# A nanobody against Chloroflexus aurantiacus acylphosphatase

The surface that this nanobody covered on the acylphosphatase of Chloroflexus aurantiacus was a helix lying beside a stretch of β-strand. Such a surface offers both side chains to nestle against and backbone groups for hydrogen bonding. All structures and outcomes here were computed, not measured.

Target sequence: MDLVRAHVFISGRVQGVSFRAYTRDRAREAQVKGWVRNLSDGRVEAVFEGTRPAVQKLISWCYSGPSQAQVERVEVHWEEPTGKEGIFTIVW

Starting nanobody: EVQLVESGGGLVQPGRSLTLSCAASGFTVSDYIMGWYRQAPGKQRELVAAILDEATYDIDSVRGRFTISRDNAKNSIYLQMNSLRPEDTALYYCARLGVSLSGPTGERYWGQGTQVTVSS

Predicted complex (target, then binder):
């Protein structure tokens, strides 16, 4: 199975709007591994590791976000997959 | 120079169909996530559908009715809109999203928009 890994930073009105919970649920539904957290600078940070179509669909969703979010930028750094990410979780 | 030119909007009755087209120049559409956004009066611009390679994403309110597609030979993307409803009335924008297949994330680019009005 060919994996891809995306390290993602999301800017805008993205904290306090359930962004992390929605990301976890969407990632689990798509069988994408990794994690999501809030950063102290107001951004959301995530790692998505999974199949290319699944990761790509999740990145596309990040441009939308939950209904109360206002996403201004999605920045993606493609990395080598580790094969070691577990079930998608919220981290701190 | 990145340019995105939308066409195909218009005034249609509920239940009818339209196809929006977006011709791109200055880049190759297959290298980026491409998308359609819409902005209804008084609302924020929202993503409607996106495509990269053969993978597509669409929002729940248009699922089953709208289909995004790409023609690499024409360097274009399309939005097939079926079963149109008054709530689909909006200015529709073609966008190159900043994320590409392998390079660093760049800026998001917008076209000028094409108006879709669904009314009897």
């Amino acid at each position: 199975m060919d994996l891809v890994r995306a390290h993602v930073f999301i800017s805008g009105r993205v904290q306090g709007v359930s962004f992390r919970a929605y990301t976890r649920d969407r990632a689990r539904e798509a069988q994408v591994k990794g994690w999501v957290r809030n950063l102290s600078d107001g951004r959301v940070e995530a790692v998505f590791e999974g199949t290319r179509p699944a990761v790509q669909k999740l990145i596309s969703w990040c441009y939308s976000g939950p209904s109360q979010a206002q996403v201004e930028r999605v920045e993606v750094h493609w990395e080598e997959p580790t094969g070691k990410e577990g079930i998608f979780t919220i981290v701190w | 120079e990145v340019q995105l030119v939308e066409s195909g909007g218009g005034l249609v009755q509920p239940g009818r169909s339209l196809t929006l087209s977006c011709a791109a120049s200055g880049f190759t559409v297959s290298d980026y996530i491409m998308g359609w956004y819409r902005q209804a009066p008084g609302k924020q611009r929202e993503l409607v559908a996106a495509i990269l390679d053969e993978a597509t994403y669409d929002i729940d309110s248009v699922r089953g009715r709208f289909t995004i597609s790409r023609d690499n030979a024409k360097n274009s993307i399309y939005l097939q809109m079926n079963s149109l409803r008054p709530e689909d009335t909006a200015l529709y924008y073609c966008a190159r999203l900043g994320v590409s297949l392998s390079g660093p994330t760049g800026e998001r680019y917008w076209g000028q928009g094409t108006q879709v009005t669904v009314s009897s």

Numbering runs sequentially along each chain, without an antibody scheme. At the start, the binder's CDR2 loop lay against the target helix from Pro53 to Trp61. Its CDR3 loop reached from target Ile59 and Tyr63 to the strand between Arg73 and Trp78.

## Val99 to Gln

Binder Val99, in CDR3, rested against target Ile59, Tyr63 and Val76. With the starting design as the baseline, Val99 to Gln greatly lowered predicted affinity. The variant could not be placed reliably on the target, perhaps because a polar amide suited this hydrophobic patch poorly.

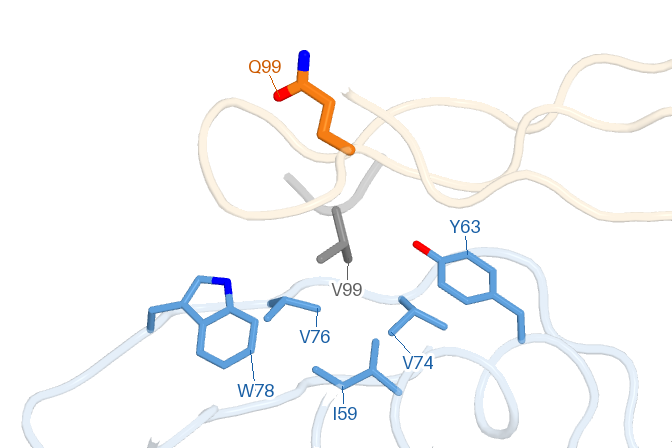
Val99 to Gln, with the old side chain gray, the new one orange, and target residues including Ile59, Tyr63 and Val76 blue. Only one of the repeated predictions is pictured each time, with dashes for its possible hydrogen bonds; the description keeps to bonds found in a majority of the models.

## Leu101 to Ile, Gly103 to Met, Thr105 to Val

Binder Leu101 and Gly103 grazed target Trp78, while binder Thr105 lay against target Glu75 and hydrogen-bonded to the Val76 backbone. Upon these CDR3 edits, the complex was predicted to form far less readily. No dependable structure emerged. Valine lacks threonine's hydroxyl, so a lost hydrogen bond was one possible cause.

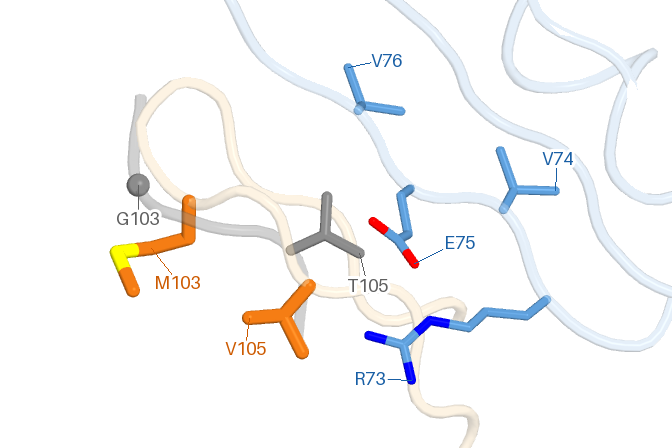
Thr105 to Val and Gly103 to Met, with target Arg73 through Val76.

## Leu101 to Phe, Ser102 to Gly, Arg108 to Lys

Binder Leu101 and Ser102 brushed target Trp78, and binder Arg108 brushed target Tyr63, Val71 and Glu72. Introducing these edits sharply decreased predicted affinity. The binding geometry was uncertain, and such faint original contacts did not explain the loss.

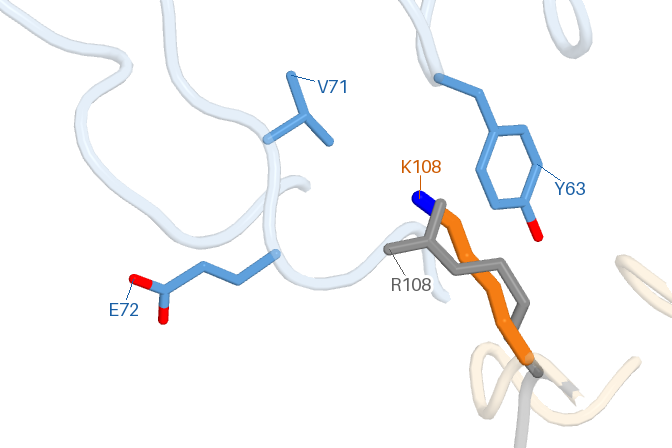
Arg108 to Lys, overlaid on the earlier pose, with target Tyr63, Val71 and Glu72.

## Val99 to Ile, Arg108 to Gln

Binder Val99 sat among target Ile59, Tyr63 and Val76, whereas binder Arg108 only skimmed the surface around target Glu72. When both edits entered the running best, modelled binding was much weakened. No trustworthy placement resulted. Isoleucine's extra carbon may have crowded the patch, although the second edit could also have been responsible.

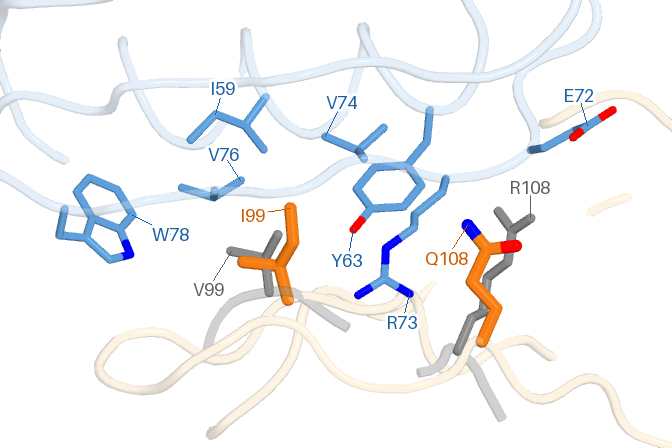
Val99 to Ile and Arg108 to Gln, with target residues including Ile59, Tyr63, Glu72 and Val76.

## Ala50 to His, Ser102 to Ile, Thr105 to Met

Binder Ala50, in CDR2, lightly touched target Ser60, while binder Ser102 grazed target Trp78 and binder Thr105 held the strand. Against the running best, these edits greatly lowered predicted affinity. The complex was poorly defined, possibly through added bulk or loss of the threonine hydroxyl.

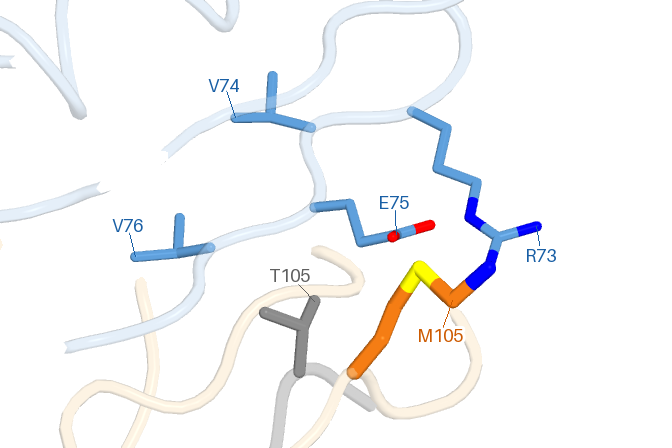
Thr105 to Met, with target Arg73 through Val76.

## Thr105 to Tyr, Gly106 to Trp

Next to the strand-bound Thr105, binder Gly106 made marginal contact with target Arg73. Upon these edits, the complex was predicted to form far less readily. Its arrangement remained unsettled, and two large rings may have kept CDR3 from lying along the strand.

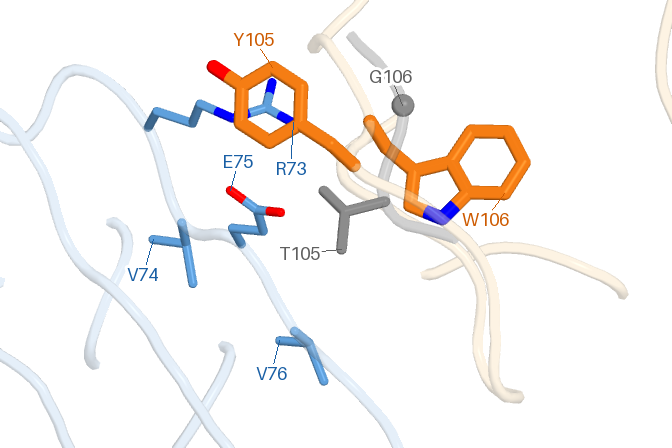
Thr105 to Tyr and Gly106 to Trp, overlaid on the earlier pose, with target Arg73 through Val76.

## Leu101 to Phe, Thr105 to Tyr

Binder Leu101 skimmed target Trp78, and binder Thr105 engaged target Glu75 and Val76. Introducing aromatic rings at both positions strongly decreased predicted affinity. No reliable contacts could be read. Each edit had appeared in an earlier unfavorable variant, so neither could be singled out.

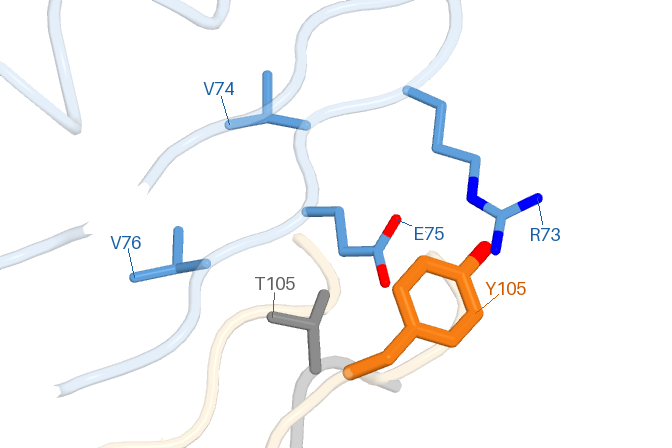
Thr105 to Tyr, with target Arg73 through Val76.

## Thr56 to Gln, Thr105 to Gln

Binder Thr56, in CDR2, just reached target Lys57, while binder Thr105 bonded to the target's Val76 backbone. When both became glutamine, modelled binding was much weakened. The placement was again uncertain. Glutamine can hydrogen-bond, but may have been too long to stand in for threonine.

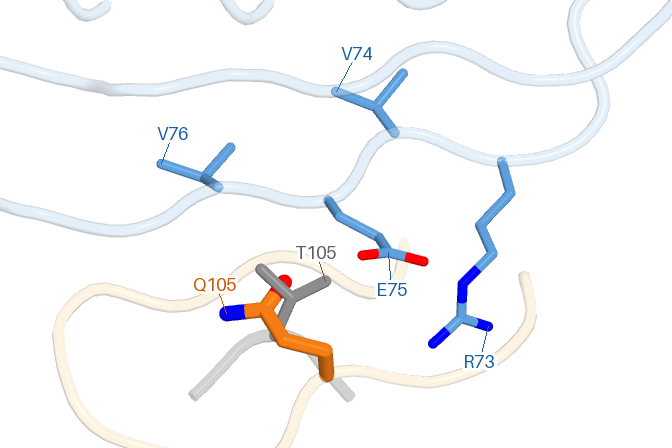
Thr105 to Gln, with target Arg73 through Val76.

## Ile33 to Leu

Binder Ile33, in CDR1, made only glancing contact with target Ile59 and Ser60. With the running best as the baseline, Ile33 to Leu greatly raised predicted affinity and was carried forward.

Leu33 settled against target Ser60 and Tyr63. Elsewhere, binder Arg108 gained a hydrogen bond to the target's Glu72 backbone, and binder Glu107 lost its salt bridge with target Arg73. Leucine branches one carbon farther from the backbone than isoleucine, which probably fitted the same nonpolar volume better to the helix.

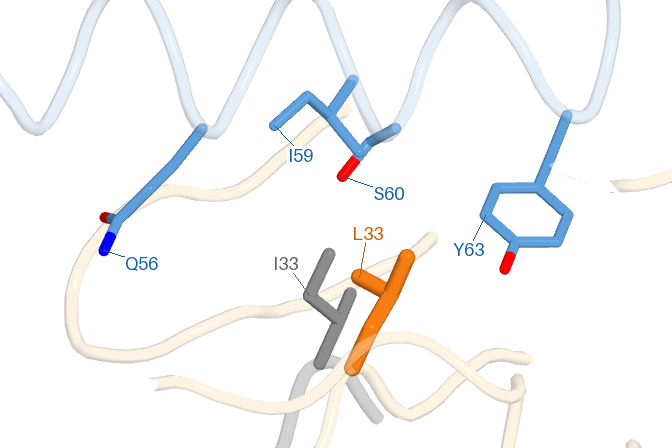
Ile33 to Leu, with target Gln56, Ile59, Ser60 and Tyr63.

## Leu97 to Ile

Binder Leu97, in CDR3, leaned on target Tyr63. Upon Leu97 to Ile, the complex was predicted to form far less readily. Ile97 still met that ring, but binder Leu33 lost its contact with target Ser60. Branching nearer the backbone may have disturbed the neighboring loop's fit.

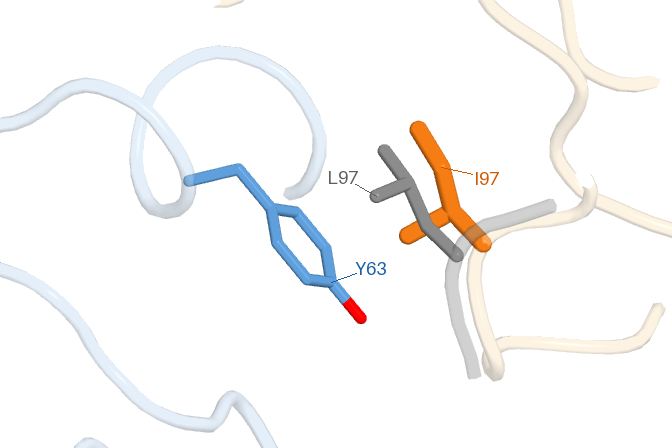
Leu97 to Ile, with target Tyr63.

## Leu52 to Met, Leu101 to Ile

Binder Leu52, in CDR2, rested on target Gln56, and the backbone of binder Leu101 now hydrogen-bonded to target Trp78. Introducing both edits increased predicted affinity, and this variant became the running best.

Met52 contacted both Gln56 and Trp78, whereas Ile101 lost the hydrogen bond and only grazed target Arg52 and Trp78. The longer, flexible methionine plausibly helped by bridging helix and strand.

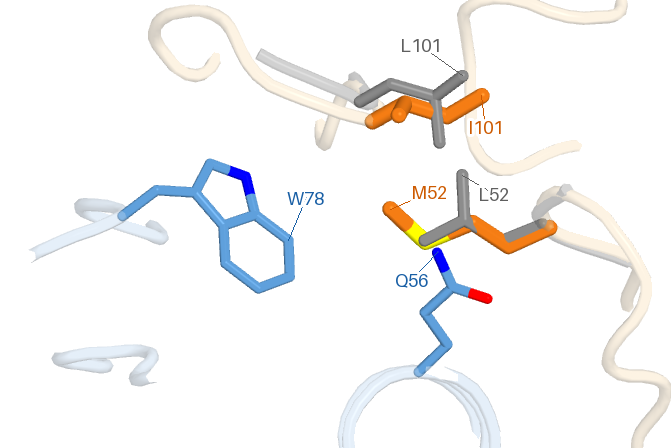
Leu52 to Met and Leu101 to Ile, with target Gln56 and Trp78.

## Ile101 to Leu

Binder Ile101 lay at the fringe of target Arg52 and Trp78. When leucine was restored, modelled binding was essentially unchanged, and the running best kept Ile101. The backbone hydrogen bond to Trp78 returned without evident benefit, which pointed to Met52 as the source of the preceding gain.

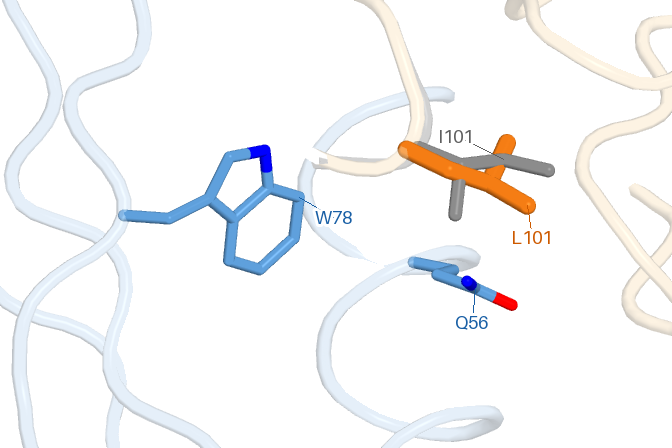
Ile101 to Leu, with target Gln56 and Trp78.

## Ala55 to Asp, Val99 to Gln, Gly103 to Phe

Binder Ala55 touched target Pro53, binder Val99 met target Ile59, Tyr63, Val74 and Val76, and binder Gly103 brushed target Trp78. Against the running best, these edits greatly lowered predicted affinity. No credible arrangement emerged. Gln99 was a likely contributor, having been unfavorable alone.

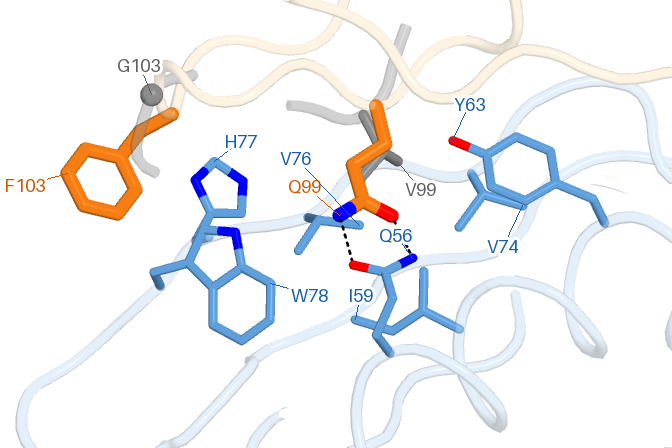
Val99 to Gln and Gly103 to Phe, with target residues including Ile59, Tyr63, Val76 and Trp78.

## Leu33 to Ile, Ser100 to Tyr

Binder Leu33 lay against target Ser60 and Tyr63, and the backbone of binder Ser100 bonded to target Trp78. Upon these edits, the complex was predicted to form far less readily.

Tyr100 kept the bond, but Ile33 retained only Tyr63. Binder Met52 traded target Trp78 for Ile59, and binder Val99 lost target Ile59 and Tyr63. Reversing the favorable edit at position 33 probably mattered, though the tyrosine's share was unknown.

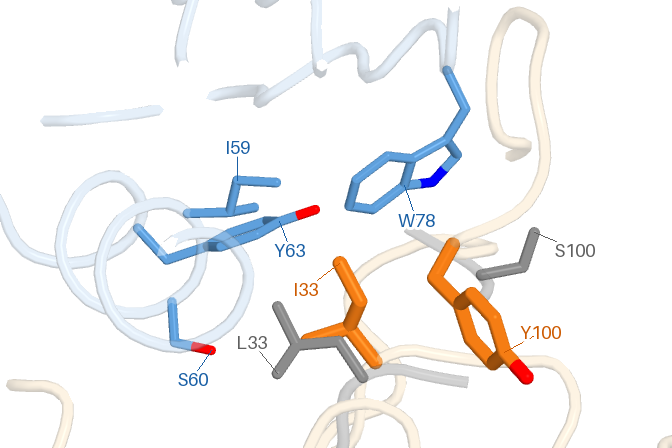
Leu33 to Ile and Ser100 to Tyr, with target Ile59, Ser60, Tyr63 and Trp78.

## Met52 to Gln

Binder Met52 spanned target Gln56 and Trp78. Introducing glutamine sharply decreased predicted affinity. Gln52 kept only Gln56. Binder Leu33 and Val99 lost target Ser60 and Ile59, respectively, and binder Gly106 lost a backbone hydrogen bond to target Arg73. Since glutamine is about as long as methionine, nonpolar character seemed to matter as well as reach.

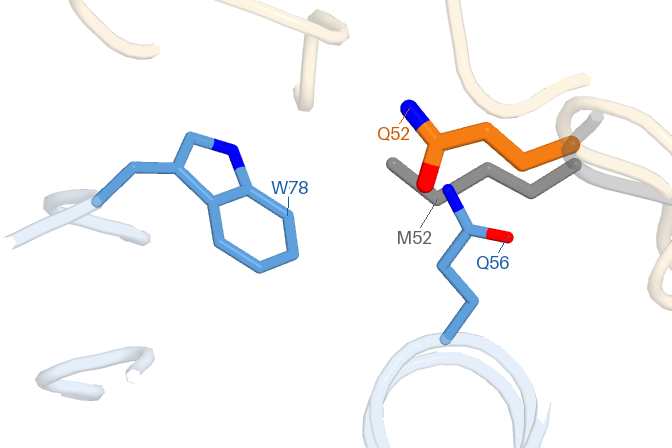
Met52 to Gln, with target Gln56 and Trp78.

## Tyr57 to Ile, Pro104 to Gly, Arg108 to Met

Binder Tyr57, in CDR2, covered target Lys57, Ser60 and Trp61. In CDR3, Pro104 had no lasting target contact, and Arg108 bonded to the target's Glu72 backbone. When these edits entered the running best, modelled binding improved, and all three were kept.

Ile57 covered the same residues, Gly104 formed a backbone-to-backbone hydrogen bond with target Val76, and Met108 lay against target Tyr63. Binder Asp60 gained a salt bridge with target Arg26, and a backbone hydrogen bond to Tyr63 passed from binder Leu97 to Gly98. Binder Met52 shifted from target Trp78 to Ile59, which binder Val99 released.

Glycine has the backbone NH that proline lacks, which may have helped pairing with the strand, but no edit was isolated.

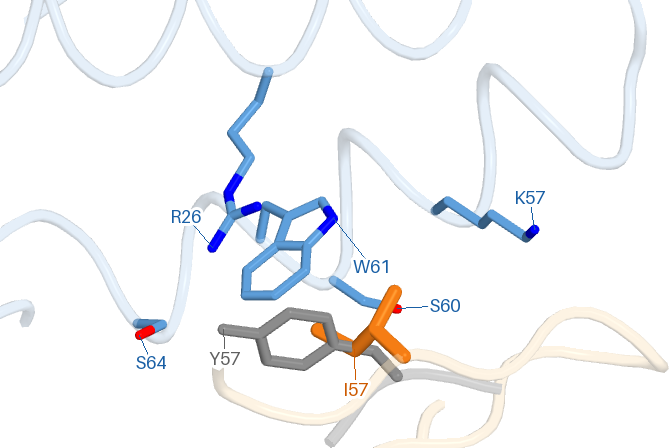
Tyr57 to Ile, with target Arg26, Lys57, Ser60, Trp61 and Ser64.

## What this target wants from a binder

The best design overall carried Leu33, Met52, Ile57, Ile101, Gly104 and Met108, and was predicted to bind far better than the start.

Final sequence: EVQLVESGGGLVQPGRSLTLSCAASGFTVSDYLMGWYRQAPGKQRELVAAIMDEATIDIDSVRGRFTISRDNAKNSIYLQMNSLRPEDTALYYCARLGVSISGGTGEMYWGQGTQVTVSS

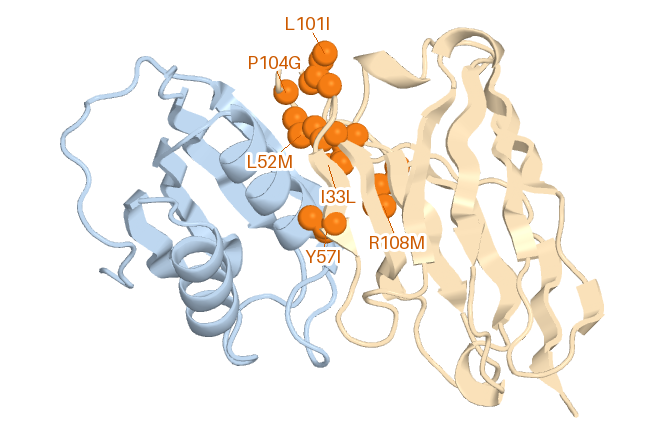
The whole final complex, with the target pale blue, the binder pale orange, and side chains that differ from the start as orange spheres.

The predictions favored aliphatic side chains of particular shapes around target Tyr63. Leucine beat isoleucine at binder positions 33 and 97, and valine beat glutamine at 99. Framework Leu47 and CDR3 Met108 completed this cluster. Along the helix, they favored a long, nonpolar methionine at binder position 52.

Along the strand, the favored design hydrogen-bonded through the backbones of binder Ile101 and Gly104 and through the Thr105 side chain, which finally reached the target's Val74 backbone. Position 101 accepted leucine or isoleucine, while Ile57, Gly104 and Met108 were supported only as a group.

The predictions argued against glutamine at binder positions 52 and 99 and isoleucine at 33 and 97. They also suggested keeping the small, hydroxyl-bearing Thr105 and avoiding new aromatic bulk in CDR3, although both lessons rested on variants with several edits.